Interviewer: What chemical problem does this site on bacterial N-acetylglutamate synthase pose for a nanobody?

Designer: It is mostly exposed strands, where arginines and glutamates lie among small polar and nonpolar side chains. A binder has to cover that surface while replacing the hydrogen bonds it makes with water. The structures we discuss are computer models, and the outcomes are predictions drawn from them, with nothing measured.

Interviewer: The target sequence is: MTFALSYDGRRFCGVSNSETGEVSDQTVFHYFQDGDILRADYAGGDVLRGTMIGLVLPDGGLEFHYQHLNRAREVRIGRCVSRPEILPDGRIRLHESWQWLDGDRQTGTSVVEELPGS

The starting nanobody is: QVQLVESGGGVVQPGRSLRLSCAASGSFYRIDIAGWYRQAPGKQRELVASIFVGTGYTNYADSVKGRFTISRDNSKNTMYLQMNSLKPEDTAVYYCYANVWYRGSDGRYDISKYWGQGTQVTVSS

Predicted complex (target, then binder):
Amino acid sequence: MTFALSYDGRRFCGVSNSETGEVSDQTVFHYFQDGDILRADYAGGDVLRGTMIGLVLPDGGLEFHYQHLNRAREVRIGRCVSRPEILPDGRIRLHESWQWLDGDRQTGTSVVEELPGS
Amino acid sequence: QVQLVESGGGVVQPGRSLRLSCAASGSFYRIDIAGWYRQAPGKQRELVASIFVGTGYTNYADSVKGRFTISRDNSKNTMYLQMNSLKPEDTAVYYCYANVWYRGSDGRYDISKYWGQGTQVTVSS
């Protein structure tokens, strides 16, 4: 199965998030891809340092686990499914369904969007 | 649009079981996450159980692990919560919810959270 999209080397930022989420428009993501393996690093806003590891699905969607240190220096851990939308200018917008896997295990939605010049 | 309808609530004695159902209807591409929340009087709504629909990955609140089981019937777009060994502390209104991927009337894609109306579960002697 060939992947329709490559995430390798692309940068994204937060656009919107549910109230219980910690990613914001100050959070920048650097995505990397090796075959169907997705990895990313992120930071900014309420996130001091974050990492993601997961898979790029045959339809171009993503499933991954994430962890980060927040401003309170707590490690937060979660799982996410992302679905791509290709914008008219060719940039990717990711529509995300996520759940915290620690604490109260709240669920949420978010949108991250590719930065210009990625 | 999507509607979520719960059923199966009621009054039971401690130690007994109930099974809740949540049926999804309407127009949508798929459900990404589905689950159950509950809210007791004077408390905030809390997660009970959830499932990532595509992979079957499940999560449970610590207070219900080993007693409650979430499951799905994909052919009927119906989700179940089997609640065993019920305790008075489980008394609450139980809400099903889902993160639903759909295409809006403006042609744009989005994921939205949908909630059922709630079903009362009361555990008392």

Numbering runs sequentially along each chain, without an antibody scheme. Each variant is compared with the parent, the best design so far. What does S50K do?

Designer: The binder's Ser50, in CDR2, hydrogen-bonds to target Gln99. The replacement is computed to be strongly unfavorable, and no reliable pose emerges. A long, charged lysine probably cannot fit where a small hydroxyl serves.

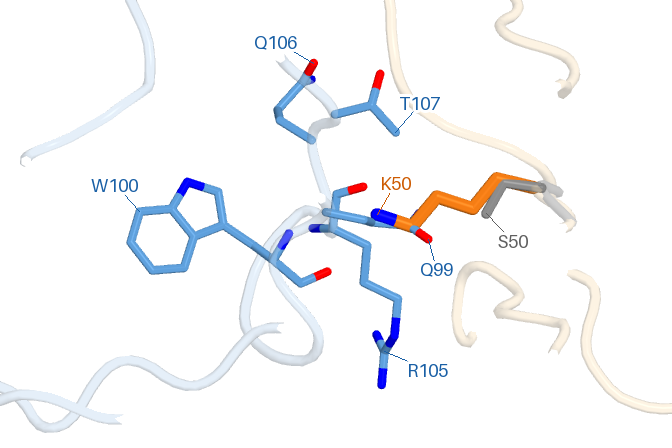
S50K near target Gln99 and Arg105, with the old side chain gray, the new one orange and target residues blue. The close-ups each come from a single predicted structure, whose polar contacts are dashed; only those that persist from model to model count as bonds in the text.

Interviewer: And F52Y/Y109L?

Designer: Binder Phe52, in CDR2, rests on target Arg79, Cys80, Val81 and Gln99, while Tyr109 in CDR3 grazes target Glu85 and His95. This pair is computed to be very unfavorable, leaving the placement uncertain. The added hydroxyl may crowd a close-fitting ring, but either replacement could be responsible.

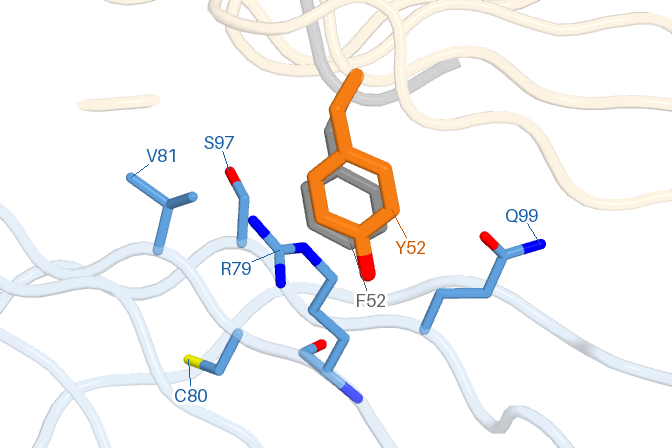
F52Y beside target Arg79, Val81 and Gln99.

Interviewer: What about N99D/R108H, both in CDR3?

Designer: Binder Asn99 hydrogen-bonds to target Ser97 and the backbone of Gly108. Binder Arg108 sits near a like charge, target Arg93. The computed result is heavily unfavorable, with no dependable pose. Aspartate lacks the amide's hydrogen-bond donor, which may outweigh any relief from repulsion.

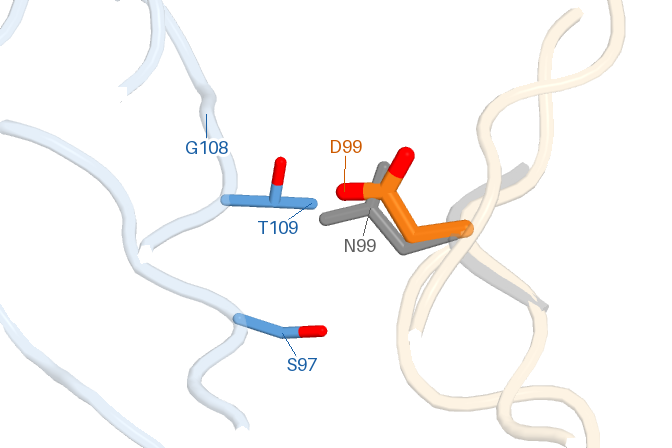
N99D with target Ser97, Gly108 and Thr109.

Interviewer: How does T55L/Y57D fare in CDR2?

Designer: Binder Thr55 hydrogen-bonds to target Arg79, and binder Tyr57 lies against Arg79 and Leu101. Replacing both is computed to be strongly unfavorable. The model cannot settle on a complex, perhaps because a hydroxyl partner and an aromatic cover for that arginine vanish together.

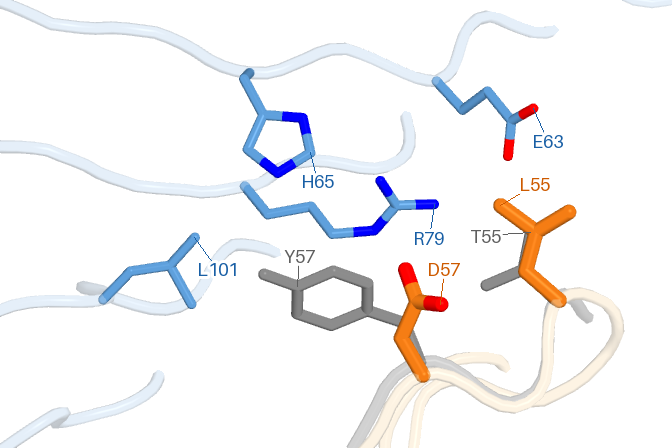
T55L/Y57D near target Arg79 and Leu101.

Interviewer: What happens with D110E?

Designer: The binder's Asp110, in CDR3, only brushes target His95. The change is computed to be about neutral, so the parent stays. Glutamate finds no lasting contact, suggesting that neither acid contributes much here.

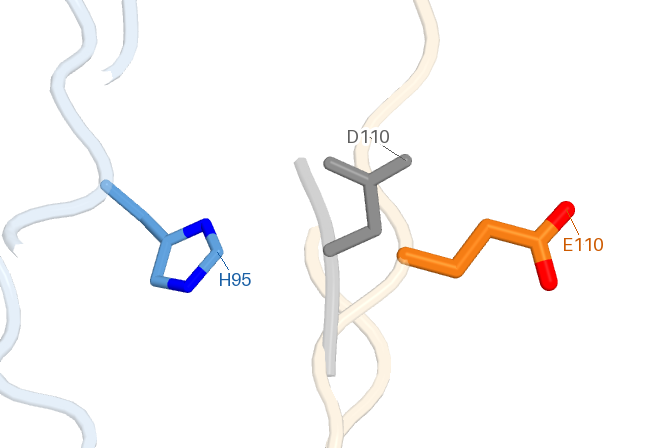
D110E beside target His95.

Interviewer: And the same replacement in CDR1, D32E?

Designer: Binder Asp32 forms a salt bridge with target Arg83 and a hydrogen bond with Ser97. Here the extra methylene is computed to be very unfavorable, and no trustworthy pose remains. The charge is unchanged, so the carboxylate's reach probably matters.

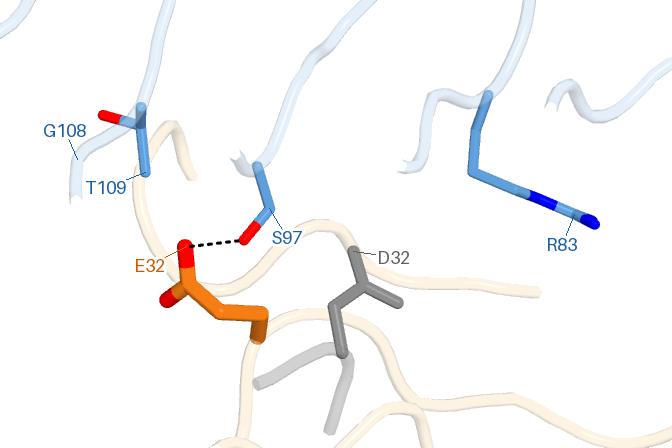
D32E near target Arg83 and Ser97.

Interviewer: What does W101F do in CDR3?

Designer: Binder Trp101 leans on target Arg83 and His95. The replacement is computed to be favorable and becomes the parent. Phenylalanine keeps both contacts, and binder Asn59 gains a hydrogen bond to target Arg105. The smaller ring may seat more easily, though the local contacts alone don't explain the gain.

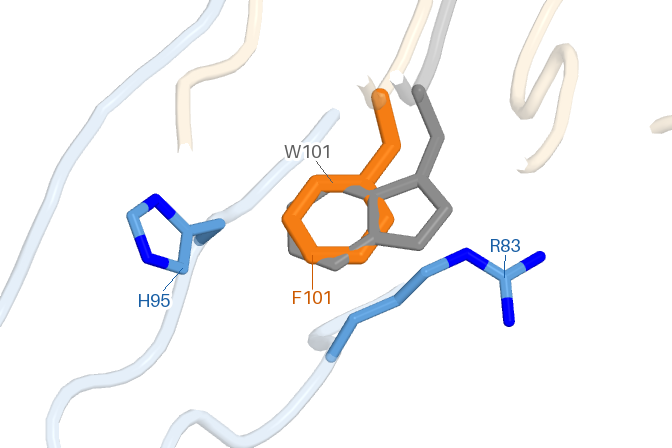
W101F against target Arg83 and His95.

Interviewer: What about Y109S/D110K?

Designer: In this parent, binder Tyr109 rests against target Glu85 and His95, while binder Asp110 skims His95. Together the replacements are computed to be favorable, and both join Phe101 in the new parent. Binder Ser109 hydrogen-bonds to target Arg83, and binder Lys110 pairs with Glu85 while lying along His95. The binder's Asp32 also switches its salt bridge from target Arg83 to Arg79. Better matching of polar partners is a plausible reason, but neither replacement can be credited alone.

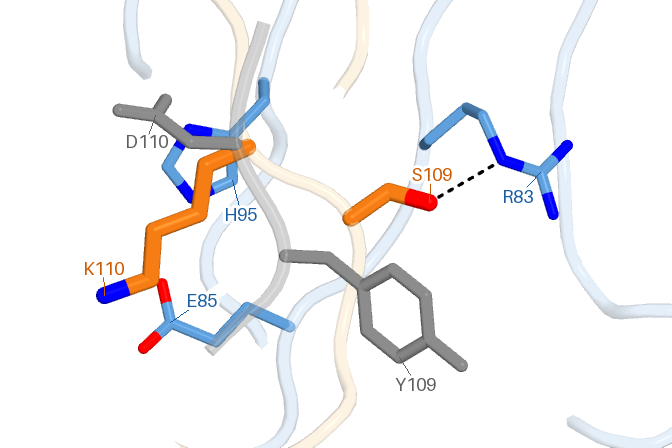
Y109S/D110K with target Arg83, Glu85 and His95.

Interviewer: How does Y57F turn out?

Designer: Binder Tyr57 now has no persistent contact with the target. Removing its hydroxyl is computed to be sharply unfavorable, with no convincing pose. The contacts offer no explanation.

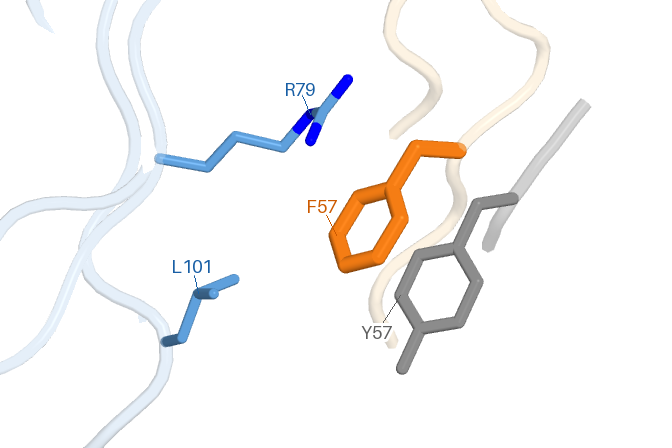
Y57F near target Arg79 and Leu101.

Interviewer: And N99D/I111V?

Designer: Binder Asn99 still hydrogen-bonds to target Ser97 and the Gly108 backbone, and also touches Thr109. Binder Ile111, in CDR3, covers target His95, Ser97 and Thr109. This variant is computed to be strongly unfavorable and cannot be placed reliably. Both variants carrying Asp99 fare badly, which suggests the neutral amide matters, though each includes another replacement.

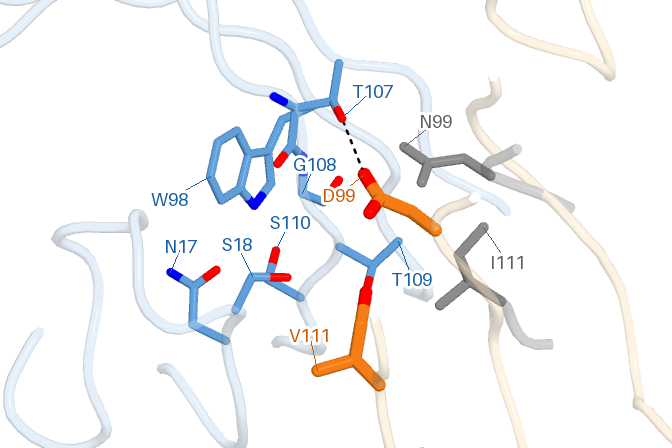
N99D/I111V near target Thr107, Gly108 and Thr109.

Interviewer: What does D32A/T55D do?

Designer: Binder Asp32 pairs with target Arg79, touches Val81 and hydrogen-bonds to Ser97, while binder Thr55 now has no regular partner. The combination is computed to be very unfavorable. Ala32 hardly reaches target Val81 and Ser97. Asp55 takes over the bridge to Arg79 but lies near the target's Glu63. Relocating the acid apparently fails to compensate, perhaps because it meets repulsion and leaves Ser97 without that hydrogen bond.

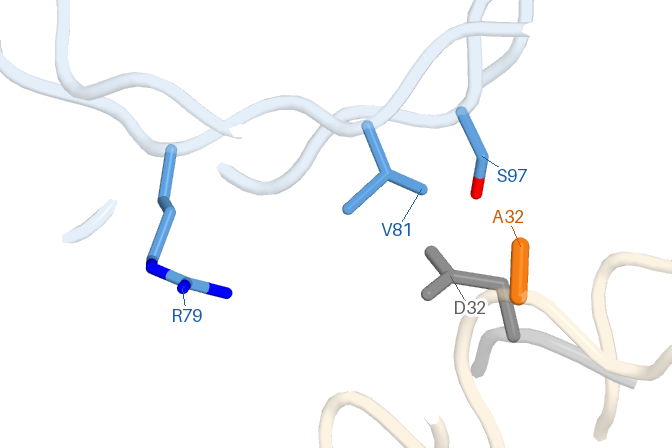
D32A beside target Arg79, Val81 and Ser97.

Interviewer: What about F52G/Y97F?

Designer: Binder Phe52 now contacts target Arg79, Gln99 and Leu101, and binder Tyr97, at the base of CDR3, hydrogen-bonds to target Thr107. The outcome is computed to be heavily unfavorable, without a credible pose. Losing a whole ring probably leaves a gap, and the missing hydroxyl may add to the cost.

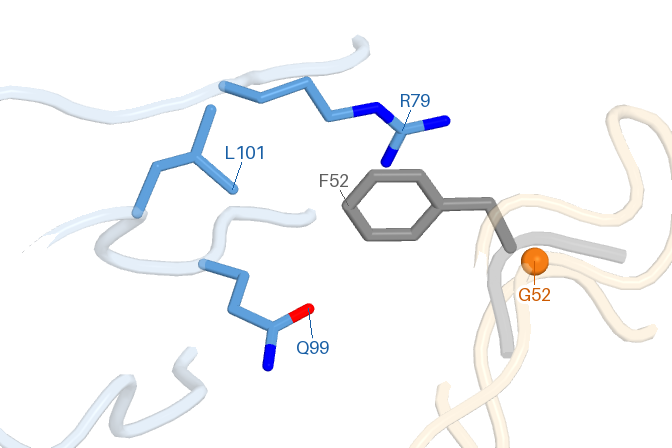
F52G with target Arg79, Gln99 and Leu101.

Interviewer: How does F101E/R108S compare?

Designer: Binder Phe101 spans target Val81, Arg83, His95 and Ser97, while binder Arg108 lies against Glu85. This variant is computed to be unfavorable. Glu101 makes a salt bridge with target Arg83 but gives up the ring's other contacts, and Ser108 scarcely meets Glu85. Binder Asp32 also loses its bridge to Arg79. One new ion pair seems a poor exchange for broad aromatic packing, though the serine may share the blame.

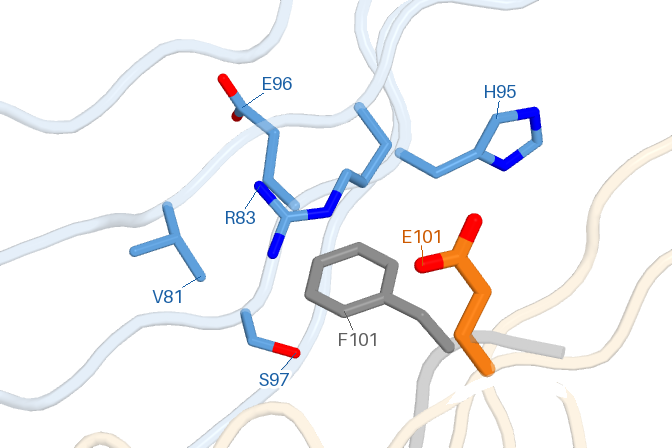
F101E among target Val81, Arg83, His95 and Ser97.

Interviewer: And R30K/D32L in CDR1?

Designer: Binder Arg30 is close to the similarly charged target Arg83, and binder Asp32 links Arg79 and Ser97. The pair is computed to be strongly unfavorable. Lys30 gains a salt bridge to target Asp59, and Leu32 touches Val81, Arg83 and Ser97. However, the pose shifts, and the binder's framework Tyr37 loses hydrogen bonds to target Gln106 and the Thr107 backbone. Leucine cannot make aspartate's polar links, which may let the binder slide.

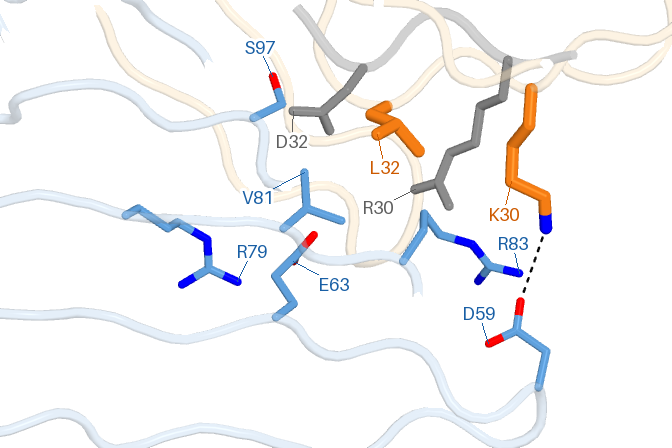
R30K/D32L near target Asp59, Arg79, Arg83 and Ser97.

Interviewer: What happens with R108K/I111L?

Designer: Binder Arg108 contacts target Glu85, and binder Ile111 sits over His95, Ser97 and Thr109. These replacements are computed to be very unfavorable, with no well-defined complex. Charge and hydrophobicity are preserved, so shape probably matters at one or both positions.

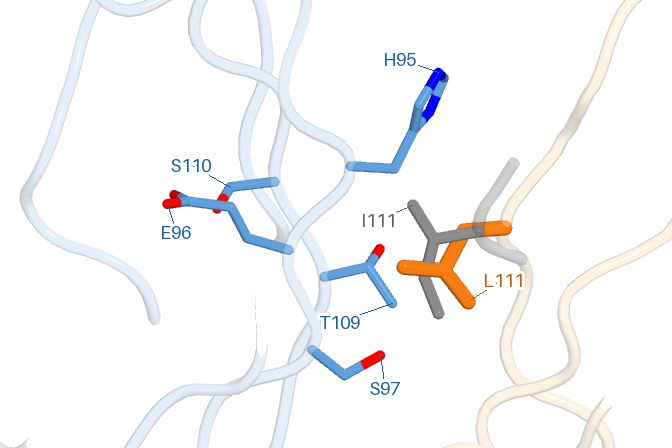
I111L beside target His95, Ser97 and Thr109.

Interviewer: What about D32G/D106H?

Designer: Binder Asp32 holds target Arg79 and Ser97, while Asp106 in CDR3 lies near another acid, target Glu85. The computed effect is strongly unfavorable, and the pose is unresolved. Glycine removes the polar links and may loosen CDR1, plausibly outweighing any eased repulsion.

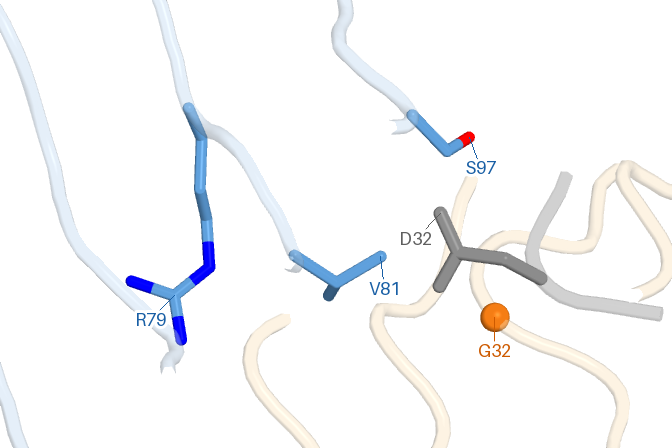
D32G near target Arg79, Val81 and Ser97.

Interviewer: And I111V by itself?

Designer: Binder Ile111 meets target His95, Ser97 and Thr109. Shortening it is computed to be unfavorable. Valine keeps His95 and Thr109 but trades Ser97 for Glu96, and the neighboring binder Lys110 stops packing against His95. Isoleucine probably fills this spot better. The cost is smaller than that of N99D/I111V on the same parent, which further implicates Asp99.

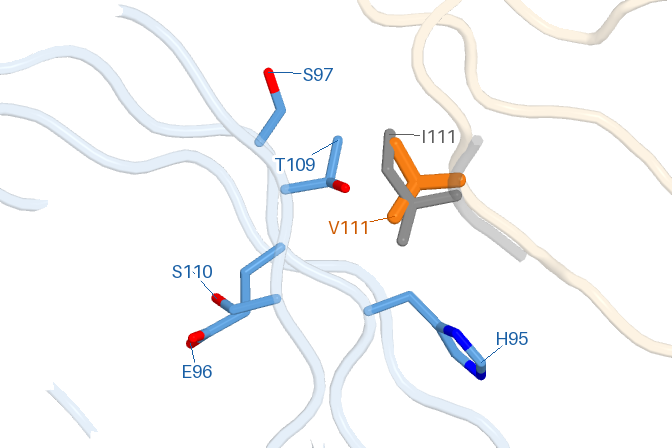
I111V with target His95, Glu96, Ser97 and Thr109.

Interviewer: Which design comes out best overall?

Designer: The one carrying W101F/Y109S/D110K. It is computed to be far more favorable than the start, and its interface is modeled with confidence.

Its sequence is: QVQLVESGGGVVQPGRSLRLSCAASGSFYRIDIAGWYRQAPGKQRELVASIFVGTGYTNYADSVKGRFTISRDNSKNTMYLQMNSLKPEDTAVYYCYANVFYRGSDGRSKISKYWGQGTQVTVSS

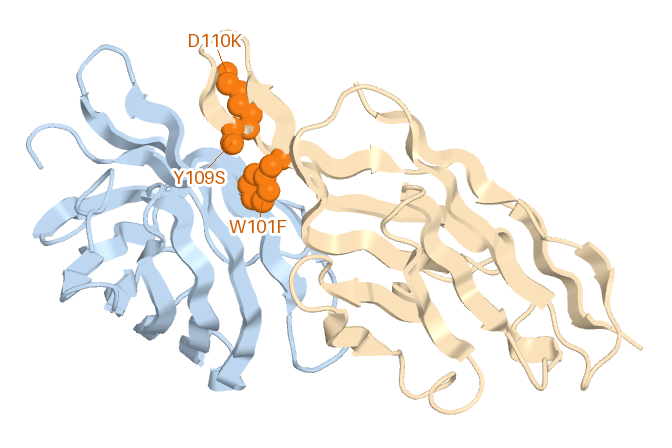
The whole final complex, with the target pale blue, the binder pale orange and side chains that differ from the start as orange spheres.

Interviewer: What does this target want from a binder?

Designer: The predictions favor short, well-placed polar groups along its strands. On the binder, that means Asp32 reaching target Arg79 and Ser97, Ser50 meeting Gln99, and a neutral Asn99 joining Ser97 to the Gly108 backbone. Binder Tyr37 and Tyr97 add hydrogen bonds around target Thr107.

They also favor closely fitted nonpolar side chains: binder Phe52 over target Arg79, Gln99 and Leu101, Phe101 over Val81, Arg83 and His95, and Ile111 over His95, Ser97 and Thr109. Binder Ser109 and Lys110 together supply partners for target Arg83 and Glu85, and Tyr57 is worth keeping despite its lack of steady contacts.

They argue against lengthening or removing the acid at binder position 32, placing a long charged residue at 50 or an acid at 99, and shrinking Ile111. A new salt bridge is not predicted to help when it comes at the expense of existing packing or hydrogen bonds.